Mutational analysis of a nanobody designed against a 23S rRNA-intervening sequence protein

Target, a 23S rRNA-intervening sequence protein from Bacteroidota: MQRNEQTKDLPIYKKGEEIYELVSKIVDLIPENNTDLQMVKKEILTDSLLLMVKVAGAEAGALYDVKMECATIIRKAAHNLIVQYHNLEMFNFEEVEYYKMVRDLVEEYRLLFIDWVASFDQSNYMIDRWGLFNPPGVNPDDAGPDDDIPFNPDDFNFED

Starting binder, a 126-residue nanobody (VHH): QVQLQESGGGLVMTGGSLRLSCAVSGRTDILKSMAWFRQAPGKEREFVSGMRLINGNTYSADSVKDRFTISRDKTKNTVYLQMNSLKPEDTAVYYCAASRISLRDGYFKERLMDYWGQGTQVTVSS

The site is a helical surface of the target, where L22, L29, Y98 and M101 offer nonpolar packing alongside the acidic E18, E21, D104 and E108 and the basic K25. The starting binder meets it mainly through its CDR3 loop. Residues are numbered sequentially along each chain, not by an antibody scheme. Every structure and every effect on binding described here comes from computation, not experiment.

1. R104H+L112P alters two binder CDR3 residues: R104, which forms a salt bridge with target D104, and L112, which rests against target K25 and Y98. Judged against the starting design, the pair confers greatly diminished predicted binding and is dropped. The variant has no reliable bound model. Histidine may lose the salt bridge and proline may distort the loop, but their effects cannot be separated.

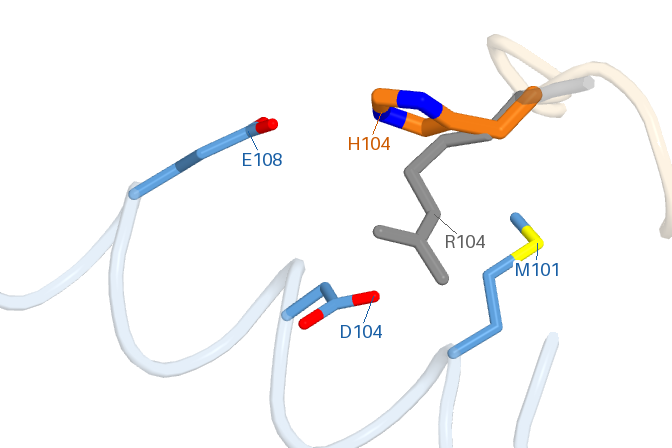
R104H laid onto the earlier design's pose, with the old side chain in gray, the new one in orange, and target M101, D104 and E108 in blue. These views use one predicted model apiece and draw its polar contacts as dashes; the text goes by what most predictions agree on, which may be fewer bonds.

2. R100L replaces a CDR3 arginine that forms a salt bridge with target E21 while lying near the like-charged target K25. Predicted binding is lower, and R100 stays. The variant cannot be placed with confidence. Losing the attraction to E21 probably costs more than relieving the repulsion from K25 gains.

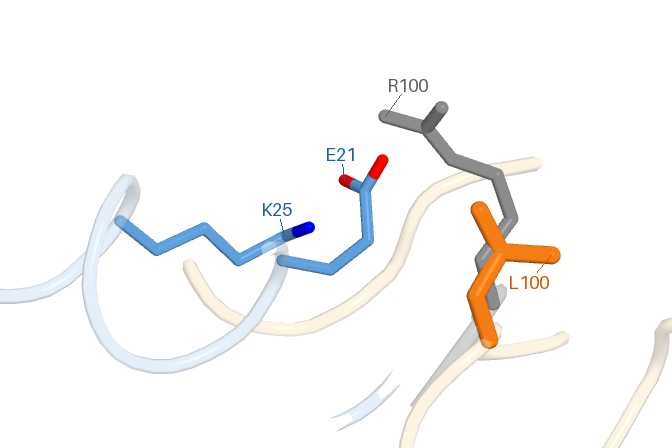
R100L with target E21 and K25.

3. I101E puts an acid in place of a CDR3 isoleucine that lies against target E21, L22 and K25. The interface is expected to become much weaker, and the mutation is discarded. No dependable pose emerges. A carboxylate is probably ill suited to a spot between the nonpolar L22 and the negative E21.

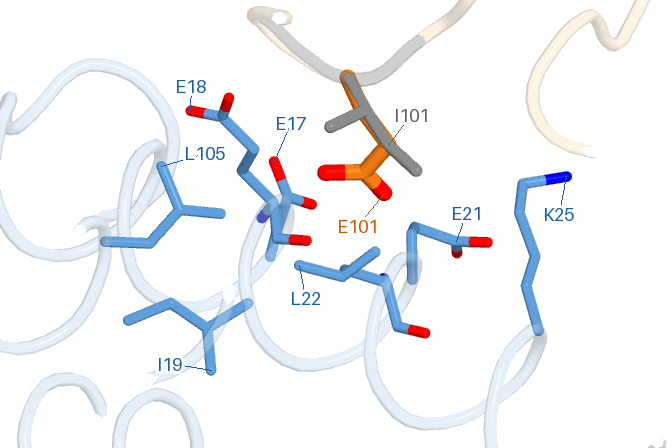
I101E laid onto the earlier pose, with target E17, E18, I19, E21, L22, K25 and L105.

4. I101F+R111M changes the same isoleucine along with CDR3 R111, which contacts target L29. In the prediction, this variant seems to bind less strongly than the starting design, which remains in place. Its contacts are uncertain. A phenyl ring may fit poorly in the isoleucine's space, although the methionine could also be responsible.

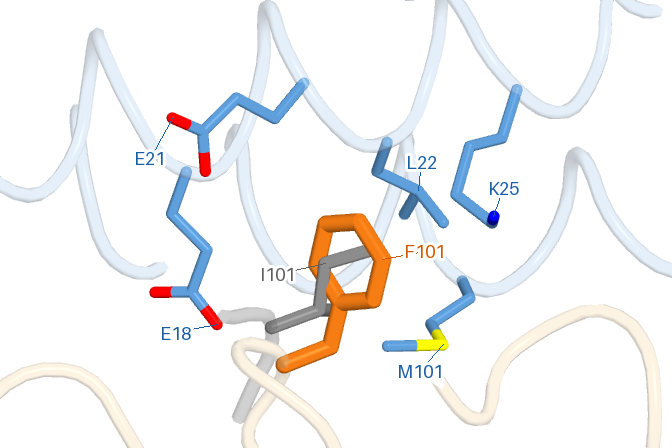
I101F with target E18, E21, L22, K25 and M101.

5. K32R+I101L makes conservative changes at CDR1 K32, which only grazes target K14 and E18, and at I101, beside target E21, L22 and K25. The binder is predicted to hold on far more loosely than the starting design, and neither mutation is kept. No trustworthy pose is found. Position 101 may need the branching of isoleucine as well as its nonpolar character, but the accompanying arginine leaves this open.

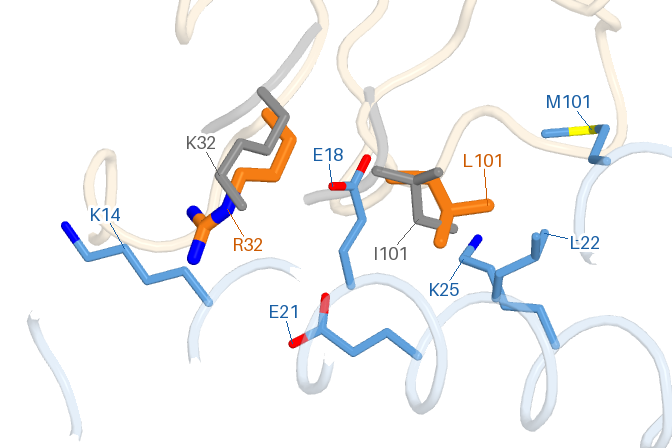
K32R+I101L with target K14, E18, E21, L22, K25 and M101.

6. L112F enlarges the CDR3 leucine that touches target K25 and Y98. Judged against the starting design, it confers improved predicted binding and gives the best design so far. F112 keeps those contacts and also reaches target L22 and M101, while binder Y107 takes over from binder K109 in packing against target Y98. The ring probably fills this nonpolar patch more completely than leucine does.

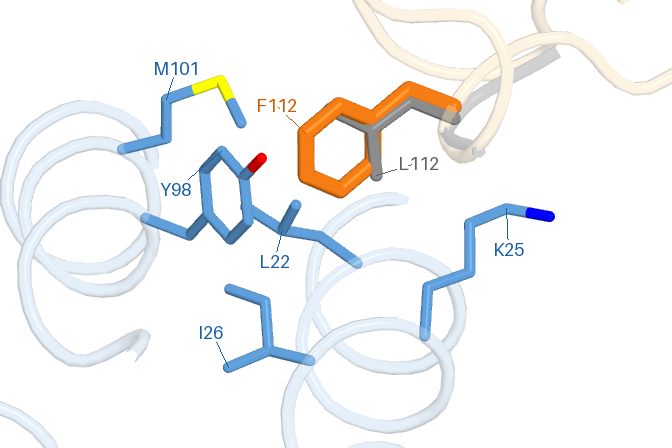
L112F with target L22, K25, I26, Y98 and M101.

7. K32L removes the charge from the CDR1 lysine, which in the best design so far forms a salt bridge with target E18. Computed binding is higher, and the mutation is carried forward. L32 now packs against E18, binder I101 gains contact with target E21, and binder F112 reaches target I26. An exposed salt bridge often contributes little because water competes for both charges, so closer packing may outweigh its loss.

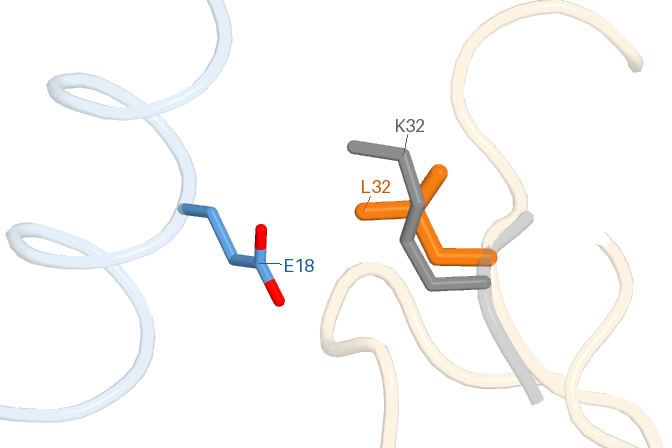
K32L with target E18.

8. R104K shortens a CDR3 arginine that now touches target M101 and forms salt bridges with target D104 and E108. Modelled binding stays about level, and R104 is retained. Lysine keeps only the bridge to D104. This suggests that a positive charge near these acids matters more than the particular contacts arginine makes.

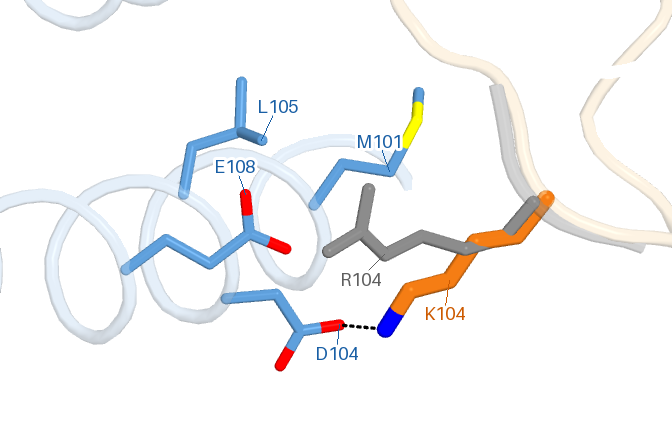
R104K with target M101, D104, L105 and E108.

9. D114Q neutralizes and lengthens a CDR3 aspartate that pairs with target K25 but sits close to the like-charged target E21. The variant is predicted to bind much less strongly than the best design so far and is set aside. It has no reliable pose to explain the loss. The salt bridge is no longer possible, but the longer side chain may also simply fit badly.

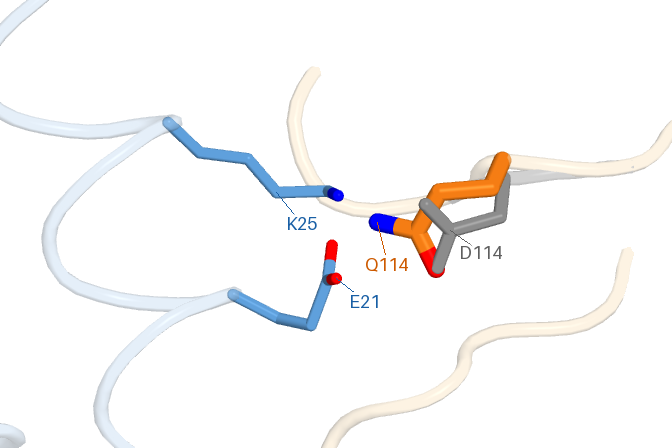
D114Q laid onto the earlier pose, with target E21 and K25.

10. R111L+D114S replaces both that aspartate, near target E21 and K25, and the CDR3 arginine that touches target L29. After these mutations, the binder is predicted to hold on more tightly than the best design so far, and both are adopted. L111 lies against target K25, L29 and Y98, and S114 hydrogen-bonds to E21, although binder I101 loses contact with K25. Leucine plausibly extends the nonpolar packing, while the small serine turns a repulsion into a hydrogen bond. Neither can be credited alone.

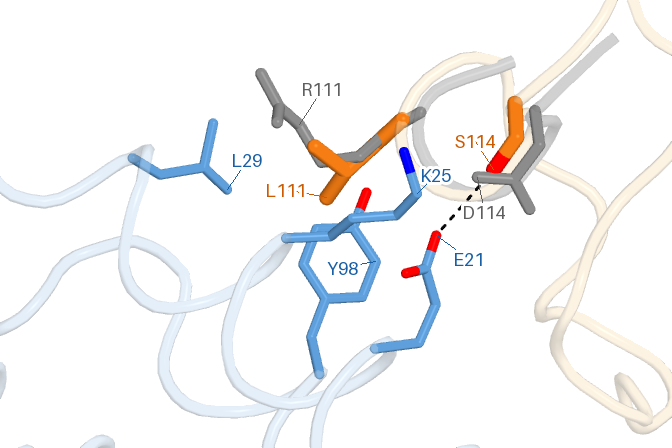
R111L+D114S with target E21, K25, L29 and Y98.

11. R52S truncates a CDR2 arginine that pairs with target E108 in the starting design but has no stable target contact in the best design so far. Judged against the latter, it confers greatly diminished predicted binding and is rejected. S52 makes no stable contact either, yet binder R100 loses its salt bridge to target E21, and binder L103 and K109 lose their packing against target M101 and Y98, respectively. R52 may therefore help hold CDR3 in its binding shape.

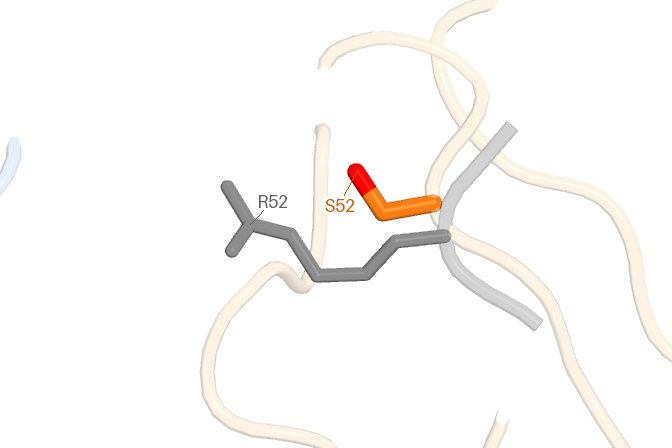
R52S, with no target residue close enough to be drawn.

12. F108W enlarges a CDR3 aromatic residue that has no consistent contact with the target. Predicted binding is higher, and W108 joins the best design so far. The tryptophan also stays off the target, but binder Y107 gains a hydrogen bond to the backbone of target Y98, and the backbone of binder M113 gains one to target K25. Binder L103 and K109 cease to pack against target M101 and Y98. The benefit is probably indirect, with the larger ring shifting how the loop sits.

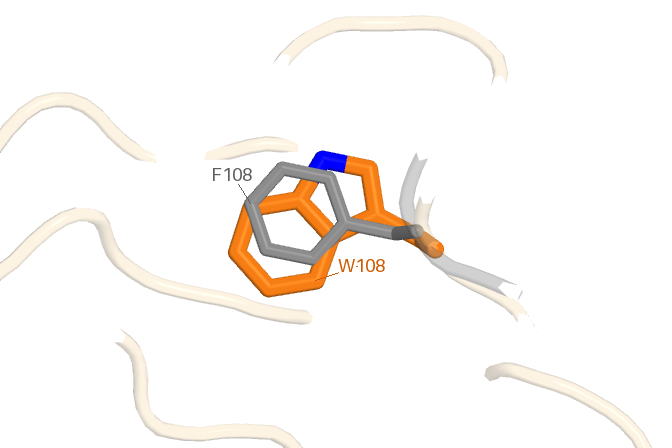
F108W, with no target residue close enough to be drawn.

13. F112Y adds a hydroxyl to the binder ring that nestles among target L22, K25, I26 and Y98. The interface is expected to become much weaker, so F112 stays. No convincing bound model results. The hydroxyl probably finds neither room nor a hydrogen-bonding partner in this largely nonpolar pocket.

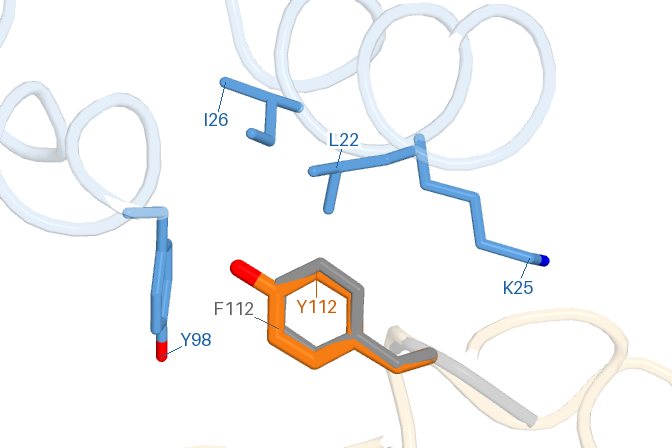
F112Y laid onto the earlier pose, with target L22, K25, I26 and Y98.

14. I101E is made again, now in a design where binder I101 contacts target E21 and L22. In the model, the variant seems to bind far less strongly than the best design so far, and it is dropped. Its placement is again uncertain. The intervening mutations apparently do nothing to accommodate a negative charge at this spot.

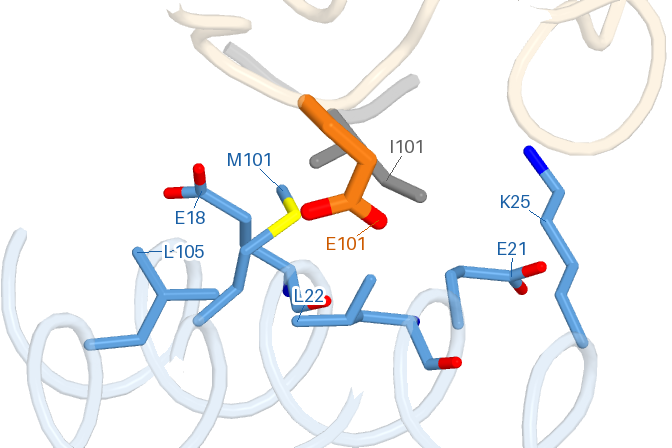
I101E with target E18, E21, L22, K25, M101 and L105.

15. F112R swaps the binder ring against target L22, K25, I26 and Y98 for a long, basic side chain. The binder is predicted to hold on far more loosely than the best design so far, which is unchanged. The variant lacks a credible pose. Arginine likely gives up the ring's packing while forcing a positive charge among nonpolar groups and next to K25.

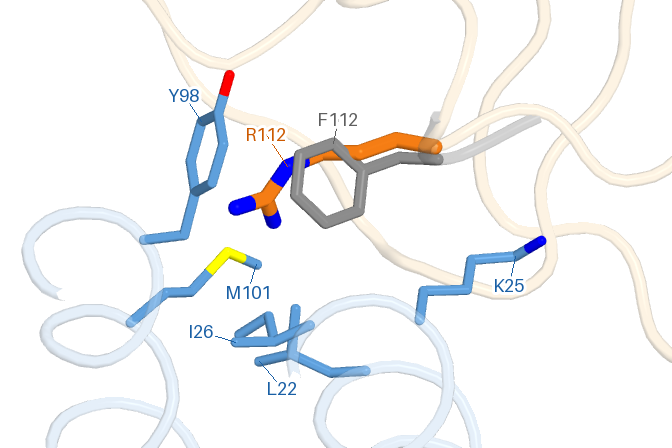
F112R laid onto the earlier pose, with target L22, K25, I26, Y98 and M101.

16. S102Y+M113Y changes two CDR3 residues whose backbones hydrogen-bond to target E18 and K25, respectively. Judged against the best design so far, the pair confers much poorer computed binding and is not kept. Y102 preserves its bond, but Y113 merely brushes K25, and binder Y107 loses its bonds to the backbone of target Y98 and M101. New links from binder R100 to target E17 and from binder S114 to K25 apparently do not compensate. Either bulky ring could be displacing the loop.

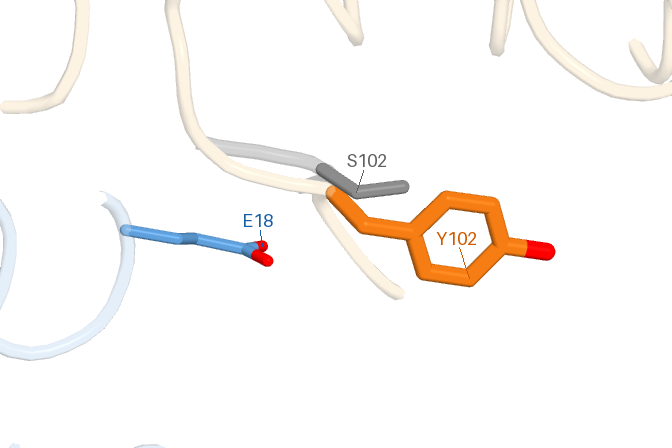
S102Y with target E18.

17. R100K exchanges one basic residue for another where the binder packs against target E21 and forms a salt bridge with it. Predicted binding is roughly steady, and R100 remains. Lysine reproduces both interactions, though binder S114 loses its hydrogen bond to E21. Together with R100L, this points to positive charge as the main requirement at position 100.

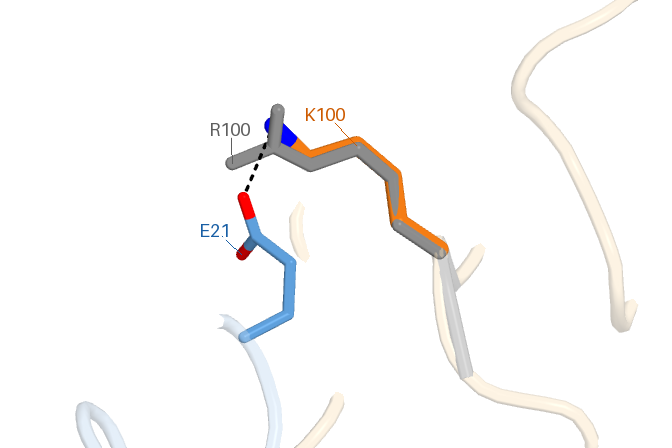
R100K with target E21.

18. K109P places proline at a CDR3 position that only skims target Y98. Under this mutation, the modelled interface becomes much weaker, and K109 is retained. P109 does pack against Y98, and binder L103 and F112 gain contact with target M101. However, binder R104 leaves M101, and binder Y107 loses both its packing against Y98 and its bond to that residue's backbone. Proline's rigid backbone probably pulls Y107 out of position, at a cost the added packing does not repay.

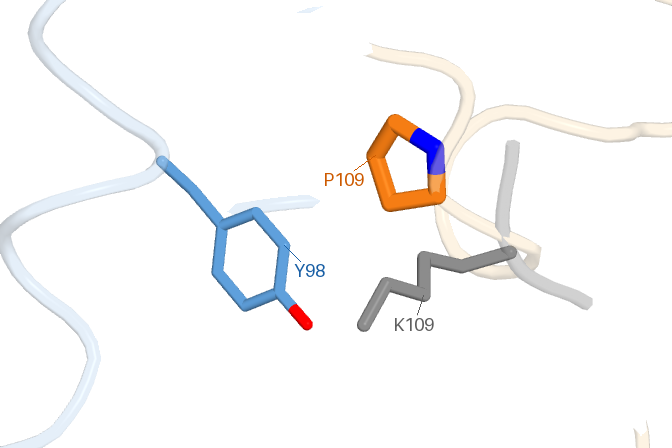
K109P with target Y98.

The best design overall is variant 12, which carries K32L+F108W+R111L+L112F+D114S. It is predicted to bind far better than the starting design, and its interface is modelled with confidence.

Final sequence: QVQLQESGGGLVMTGGSLRLSCAVSGRTDILLSMAWFRQAPGKEREFVSGMRLINGNTYSADSVKDRFTISRDKTKNTVYLQMNSLKPEDTAVYYCAASRISLRDGYWKELFMSYWGQGTQVTVSS

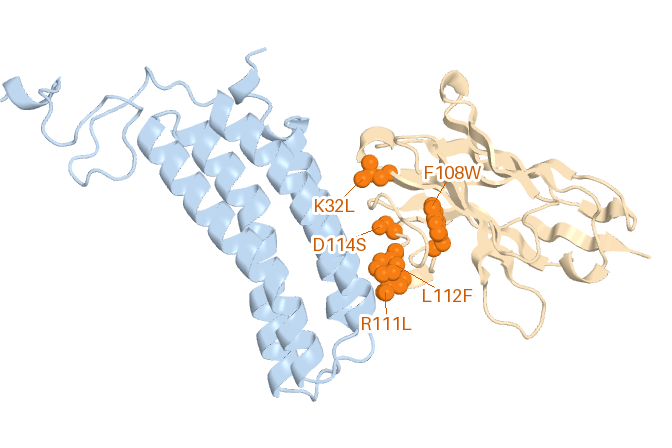
The whole final complex, with the target in pale blue, the binder in pale orange, and the side chains that differ from the start as orange spheres.

Against this target, the predictions favor a CDR3 that covers the nonpolar patch with well-fitted hydrophobic side chains. Binder F112 is central, contacting target L22, K25, I26 and Y98. It outperforms leucine, while tyrosine and arginine fare far worse. Binder I101 covers target E21 and L22, and binder L111, favored jointly with S114, extends the packing to target L29. In CDR1, leucine is preferred to lysine at position 32, against target E18.

Around this core, the predictions favor a positive charge at binder position 100, facing target E21, and accept either arginine or lysine there and at position 104, near target D104 and E108. Binder S114 supplies a small hydrogen-bonding group for E21. The loop appears to be anchored further by hydrogen bonds from binder Y107 to the backbone of target Y98 and M101, and from the backbone of binder S102 and M113 to target E18 and K25. Binder R52 and W108 are also favored despite lacking stable target contacts, probably because they support the loop. The predictions argue against an acid at binder position 101, a polar group at 112, leucine at 100, glutamine at 114, proline at 109, and tyrosines introduced together at 102 and 113.